# Nanobody mutations against a Streptomyces SH3 domain-containing protein

The target is an SH3 domain-containing protein from Streptomyces, possibly just one domain of it: MSAEQQEIATFRAGPIWRDANVRTGPSLDSPVIELLLPDDGADYRAEVWTVGEEVVEGVIVSDIWLRLSAGGWCSAVNFDQETMARIPREAELPPGETGRVDR

The starting nanobody, numbered sequentially like the target, was: DVQLVESGGGLVQAGGSLGLSCAASGTNSSNNVMGWYRQAPGKQREMVATSVDGYPDRYADSAKGRFTISRDNAKNTVYLQMNSLKPEDTAVYYCNYIDQGSSKDPGHYWGQGTQVTVSS

Computed backbone of the complex, before any changes:
Amino acid sequence: MSAEQQEIATFRAGPIWRDANVRTGPSLDSPVIELLLPDDGADYRAEVWTVGEEVVEGVIVSDIWLRLSAGGWCSAVNFDQETMARIPREAELPPGETGRVDR
Amino acid sequence: DVQLVESGGGLVQAGGSLGLSCAASGTNSSNNVMGWYRQAPGKQREMVATSVDGYPDRYADSAKGRFTISRDNAKNTVYLQMNSLKPEDTAVYYCNYIDQGSSKDPGHYWGQGTQVTVSS
Repeated sequence: MSAEQQEIATFRAGPIWRDANVRTGPSLDSPVIELLLPDDGADYRAEVWTVGEEVVEGVIVSDIWLRLSAGGWCSAVNFDQETMARIPREAELPPGETGRVDR
Repeated sequence: DVQLVESGGGLVQAGGSLGLSCAASGTNSSNNVMGWYRQAPGKQREMVATSVDGYPDRYADSAKGRFTISRDNAKNTVYLQMNSLKPEDTAVYYCNYIDQGSSKDPGHYWGQGTQVTVSS
């Protein structure tokens, strides 16, 4: 049985602290498809994370990208530190694979 | 460089319809993101709809089934057809343009906005 349609495990991603590009892939070379605007609280849900292009934004550096439930990929640097800390980045995720976040 | 001119706003009764347009100039005709956002008094600006060549149009839940985004690439113009309007649709509607000339540093542009007022 494919439980994918019934097993939609998501985790809170947000709030974002700046305007954030949503892209077709986990890279700054991937086209943008939407602009997210900062909102109070948890504005978004993510399905999975992956390791992609490293993004440097001031003192924030991350190679983690989140696939949003609404579609598209967004760099973790745009999200609050609680969201970034929730990702088990030290995990040994094989190249090109995605990870989930329990709880 | 990029100029966005919205038009089509106005006063309309609940249940009515209104069409918005946004003409972009100072751009090329490459694959760029155009969209509509709105801001009601005392609320934050929110996405309503976006259109990207090669991808399905995207809509906020509040707009699905009532609003339709479309593009005329020859005129570099994006449209928002709003049907079954409700008082809670009252807002300033902003055109948004994302220039993907450099995918690492896309440009973001906003129009001045057009007021939509839906009366009971």

Every structure and outcome here was computed, and none rests on a binding measurement.

## Step 1: Arginine in place of Gln100

Arginine in place of Gln100, in the binder's CDR3, was predicted to be very harmful. Glutamine had rested against the target's Pro31 and Val32 and hydrogen-bonded to the Val32 backbone. The variant could not be placed reliably, perhaps because a long, charged side chain fitted poorly against this loop.

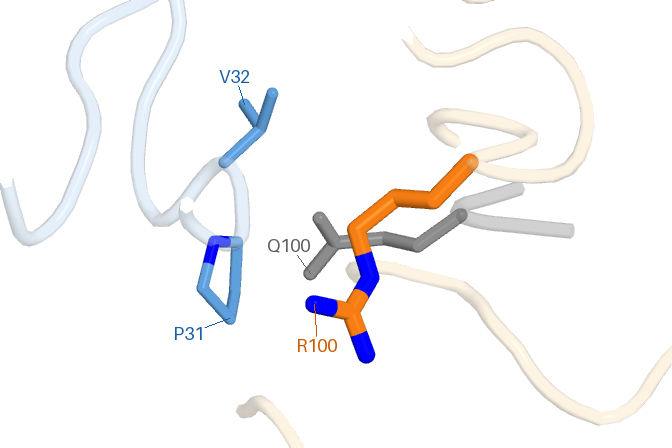
Arginine in place of Gln100 near Pro31 and Val32, with the old side chain gray, the new one orange and target residues blue. Each close-up shows one of several predicted models, with close polar atoms joined by dashes; the text goes by what most predictions agree on, which may be fewer bonds.

## Step 2: Tyrosines in place of Lys104 and His108

Tyrosines in place of CDR3's Lys104 and His108 gave a predicted loss. Lysine had formed salt bridges with the target's Asp29 and Glu53, while histidine had hydrogen-bonded to its Asn21. Losing the positive charge was a plausible cause, but the binding position became uncertain and neither mutation could be singled out.

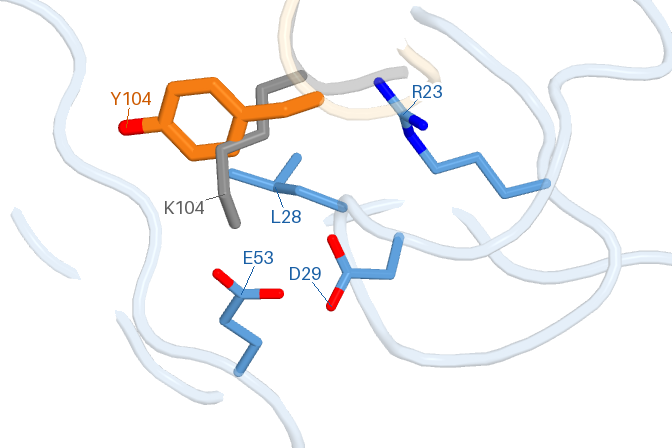
Tyrosine in place of Lys104, with target residues Arg23, Leu28, Asp29 and Glu53.

## Step 3: Glutamate in place of Arg58, histidine in place of Ser103

A large predicted loss followed from glutamate in place of Arg58 (CDR2) with histidine in place of Ser103 (CDR3). Arginine had paired with the target's Glu34, which glutamate would be expected to repel. Serine had nestled against target residues Arg23, Leu28 and Asp29, where histidine might be crowded. No dependable model emerged to separate these possibilities.

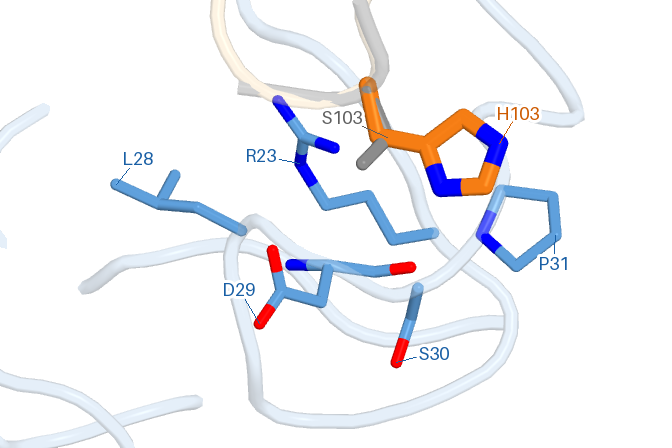
Histidine in place of Ser103, beside the target's Arg23 and Leu28 to Pro31.

## Step 4: Isoleucine in place of Val33

Isoleucine in place of the binder's Val33, in CDR1, was predicted to be harmful. Valine had leaned on the target's Ile33. One extra carbon left the complex poorly defined, hinting that this hydrophobic contact had little spare room.

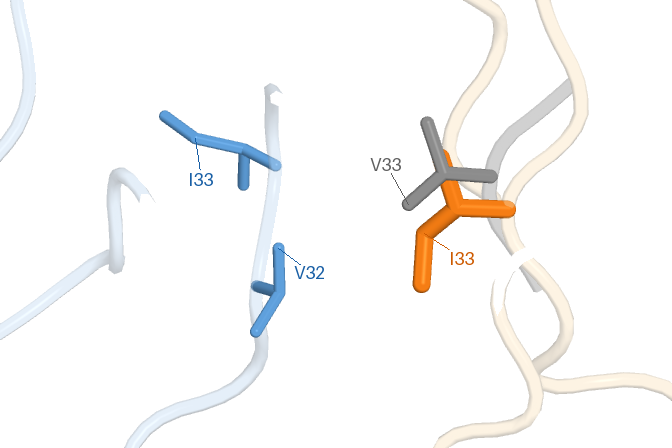
Isoleucine in place of the binder's Val33, near the target's Val32 and Ile33.

## Step 5: Arginine in place of Lys104

Arginine in place of Lys104 was predicted to be helpful. It kept the salt bridges to the target's Asp29 and Glu53, added packing against Asp29 and gained a backbone-to-backbone hydrogen bond with Leu28. Its broad guanidinium group may have engaged the acids while letting the loop settle closer. This variant became the template, the design on which further mutations were made.

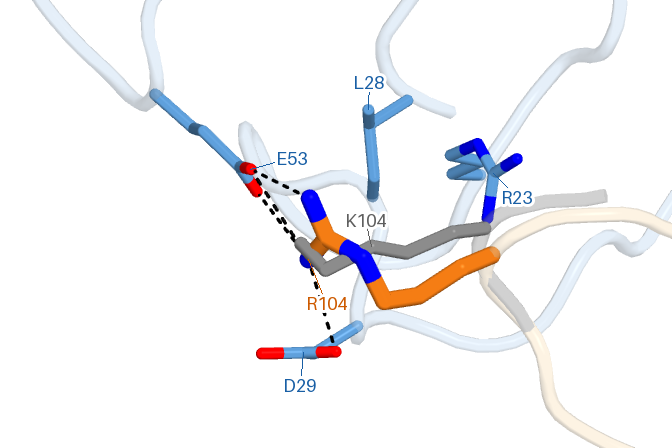
Arginine in place of Lys104, among the target's Arg23, Leu28, Asp29 and Glu53.

## Step 6: Leucine in place of Gln100

With leucine in place of Gln100, the predicted loss was large, and no trustworthy binding position was found. Leucine might cover the target's Pro31 and Val32, but its side chain cannot hydrogen-bond to the backbone there. Together with step 1, this suggested a need for a neutral, polar group.

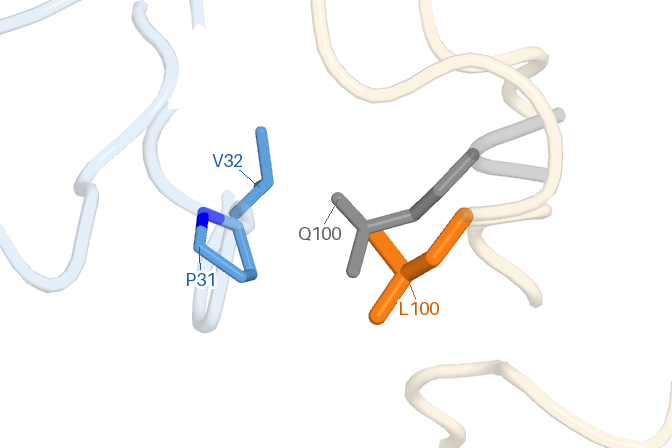
Leucine in place of Gln100, next to the target's Pro31 and Val32.

## Step 7: Serine in place of Arg104

Serine in place of Arg104 brought a predicted loss. It still touched the target's Leu28 but gave up the backbone hydrogen bond and the salt bridges to Asp29 and Glu53. A new contact between the binder's Tyr55 and the target's Pro31 evidently did not compensate.

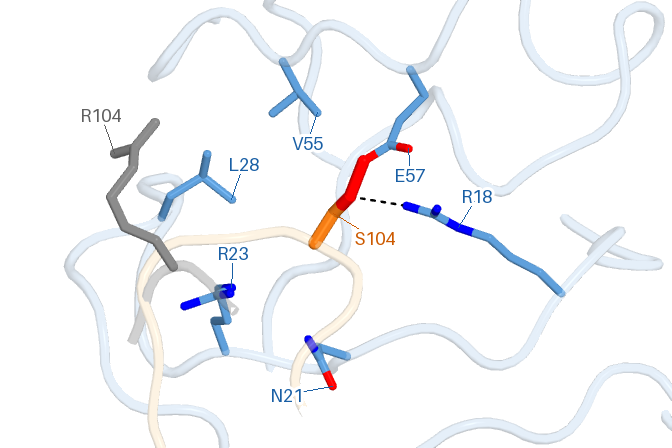
Serine in place of Arg104, with the old binder overlaid on the new pose, near target residues including Arg23, Leu28 and Glu57.

## Step 8: Aspartate in place of Tyr55, lysine in place of Pro106

Combining aspartate in place of Tyr55 (CDR2) with lysine in place of Pro106 (CDR3) was predicted to be very harmful. The original rings had lain against the target's Thr24 and Val32, respectively. Either new charge could have spoiled that packing, but the model was too uncertain to say.

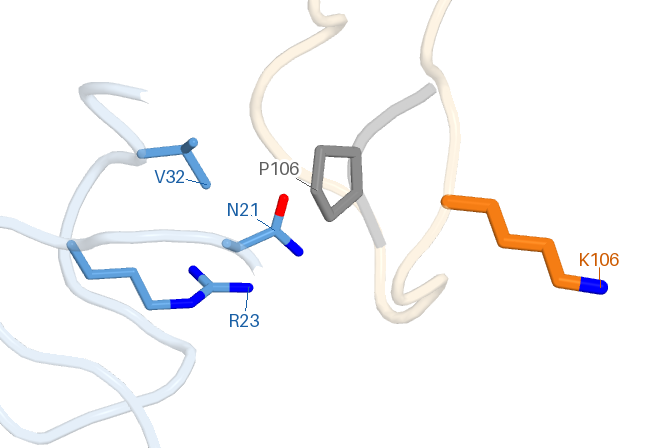
Lysine in place of Pro106, overlaid on the earlier pose, with the target's Asn21, Arg23 and Val32.

## Step 9: Aspartate in place of His108

Aspartate in place of His108 was predicted to be harmful. It kept contact with the target's Leu35, lost the hydrogen bond to Asn21 and sat close to Asp19. Repulsion between the acids may explain why contacts shifted elsewhere, with the binder's Val33 and Arg58 no longer resting on the target's Ile33.

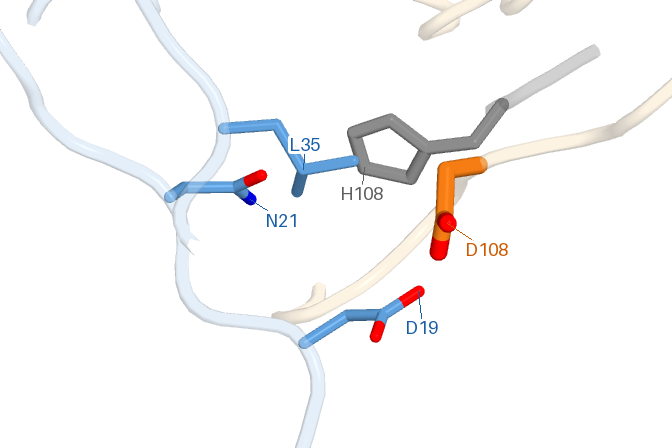
Aspartate in place of His108, with the target's Asp19, Asn21 and Leu35.

## Step 10: Lysine in place of Arg58, glutamate in place of Ser103

Lysine in place of Arg58, together with glutamate in place of Ser103, produced a predicted loss. Lysine preserved the salt bridge to the target's Glu34, but not the packing on Ile33 or the hydrogen bonds to the Ala70 and Gly71 backbone. Glutamate only grazed the target's Arg23 and Leu28, losing serine's backbone hydrogen bond to Arg23. Either mutation could have been responsible.

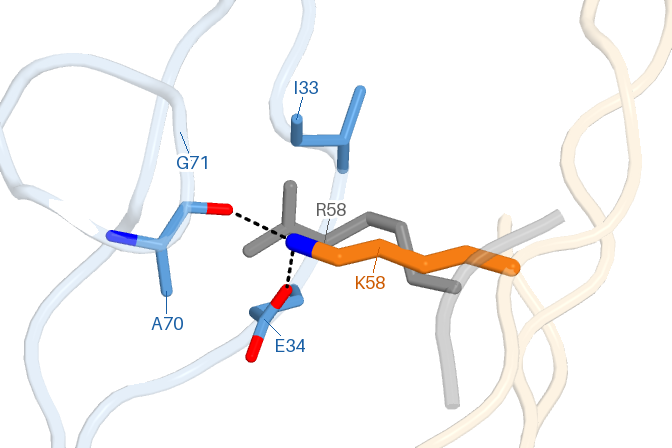
Lysine in place of Arg58, with the target's Ile33, Glu34, Ala70 and Gly71.

## Step 11: Tryptophan in place of Val33

Tryptophan in place of the binder's Val33 was predicted to be harmful. It left the target's Ile33 and merely brushed Val32, while the framework's Trp110 lost contact with the target's Leu37. As with isoleucine, added bulk seemed to disturb the fit.

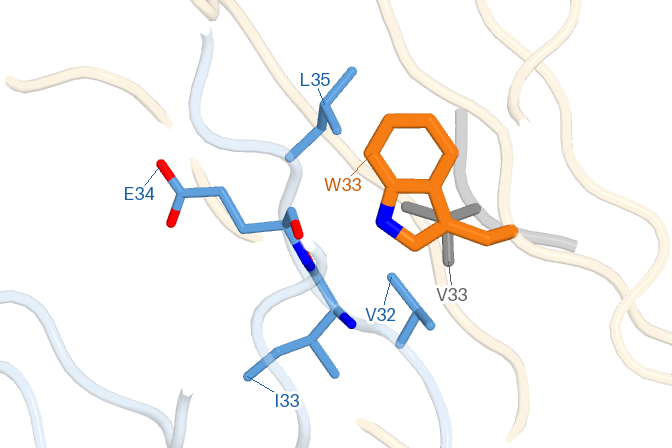
Tryptophan in place of the binder's Val33, alongside the target's Val32 to Leu35.

## Step 12: Proline in place of Ser103

Proline in place of Ser103 yielded a predicted gain and joined the template. The backbone hydrogen bond to the target's Arg23 and the packing against Asp29 were unchanged, so the contacts offered no explanation. Proline's ring may have stiffened CDR3 in a suitable shape.

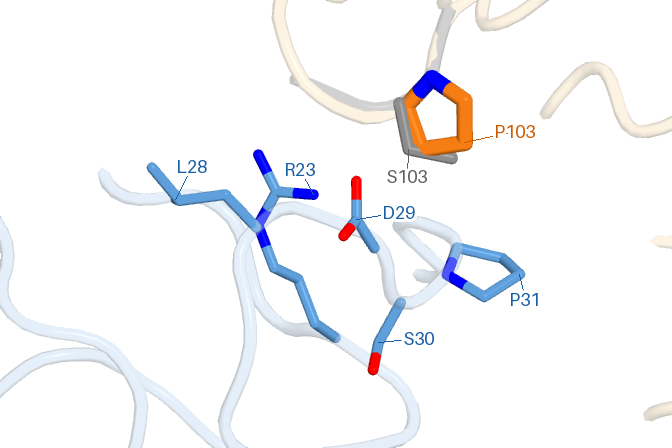
Proline in place of Ser103, beside the target's Arg23 and Leu28 to Pro31.

## Step 13: Arginine in place of Val52

Arginine in place of Val52, in CDR2, was predicted to be harmless but no improvement, and was not kept. It traded contact with the target's Ile33 for Pro31. The binder's Ile98 also reached the target's Glu34 while Tyr55 left Thr24, and these exchanges may have cancelled out.

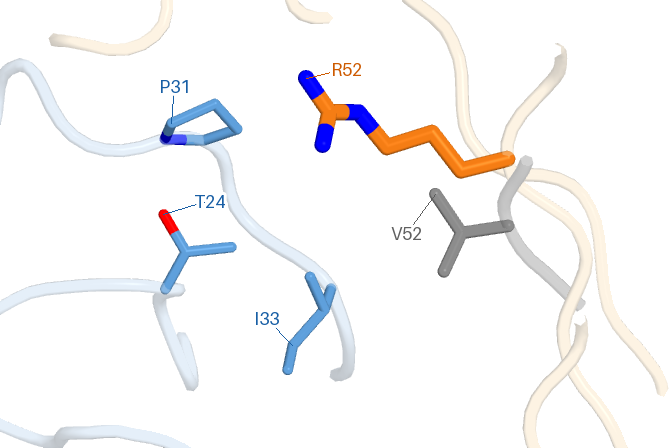
Arginine in place of Val52, with the target's Thr24, Pro31 and Ile33.

## Step 14: Leucine in place of Val52, asparagine in place of Gln100

Leucine in place of Val52 and asparagine in place of Gln100 were together predicted to be helpful, and both entered the template. Leucine stayed on the target's Ile33. Asparagine, a shorter amide, retained the Pro31 and Val32 contacts, including the hydrogen bond. The binder's Ile98 gained contact with the target's Glu34. The fit may have become snugger, though neither mutation was tried alone.

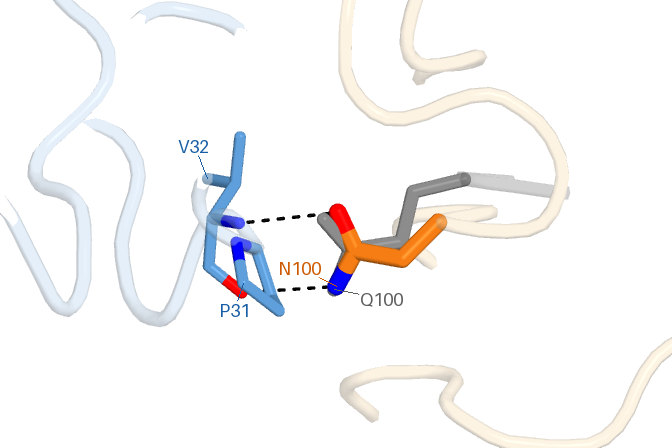
Asparagine in place of Gln100, next to the target's Pro31 and Val32.

## Step 15: Asparagine in place of Pro106

Asparagine in place of Pro106 caused a large predicted loss. Contact with the target's Val32 gave way to a glancing touch on Asn21. The binder's Pro103 also lost its contact with Asp29, and Arg104 its hold on Leu28, despite a new salt bridge from Asp105 to the target's Arg18. Proline had probably shaped the loop as well as supplying a nonpolar surface.

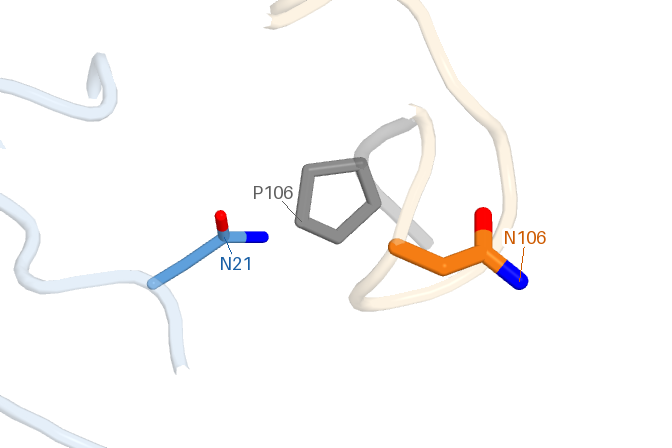
Asparagine in place of Pro106, near the target's Asn21, with the old binder overlaid on the new pose.

## Step 16: Isoleucine in place of Asn28, phenylalanine in place of His108

Isoleucine in place of Asn28 (CDR1) with phenylalanine in place of His108 was predicted to be harmless, without a gain, so the template stood. Binder position 28 made no lasting target contact either way. Phenylalanine still lay against the target's Leu35 but lacked the hydrogen bond to Asn21, suggesting that this bond was dispensable.

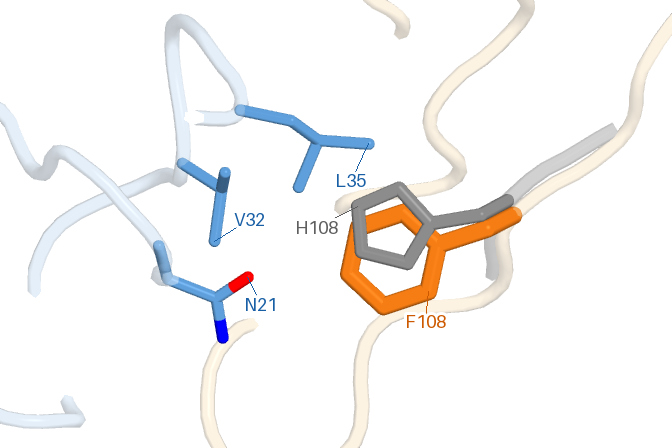
Phenylalanine in place of His108, with the target's Asn21, Val32 and Leu35.

## What this target wants from a binder

The best design came from step 14 and carried Leu52, Asn100, Pro103 and Arg104. It had a confidently modelled interface and a large predicted gain over the start: DVQLVESGGGLVQAGGSLGLSCAASGTNSSNNVMGWYRQAPGKQREMVATSLDGYPDRYADSAKGRFTISRDNAKNTVYLQMNSLKPEDTAVYYCNYIDNGSPRDPGHYWGQGTQVTVSS

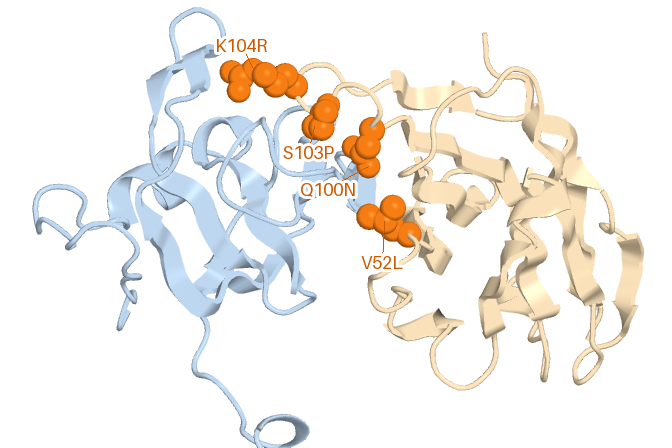
The final complex, with the target pale blue, the binder pale orange and side chains that differ from the start as orange spheres.

The predictions favor a CDR3 fitted closely to the target's loop from Leu28 to Val32. This means arginine at binder position 104 for Asp29 and Glu53, a neutral amide at 100 for the Val32 backbone, and prolines at 103 and 106. At 108, a ring such as histidine or phenylalanine suits the target's Leu35.

Around the target's Ile33, the models favor a compact valine at binder position 33, while 52 is more tolerant. Arginine at 58 pairs with the target's Glu34 and reaches the backbone of Ala70 and Gly71. The framework's Tyr37, Arg45 and Trp110 cover the target's Leu37, though they were never varied.

The predictions argue against extra bulk at binder position 33, arginine or leucine at 100, removing the positive charge at 104, replacing Pro106, and placing an acid at 108 beside the target's Asp19.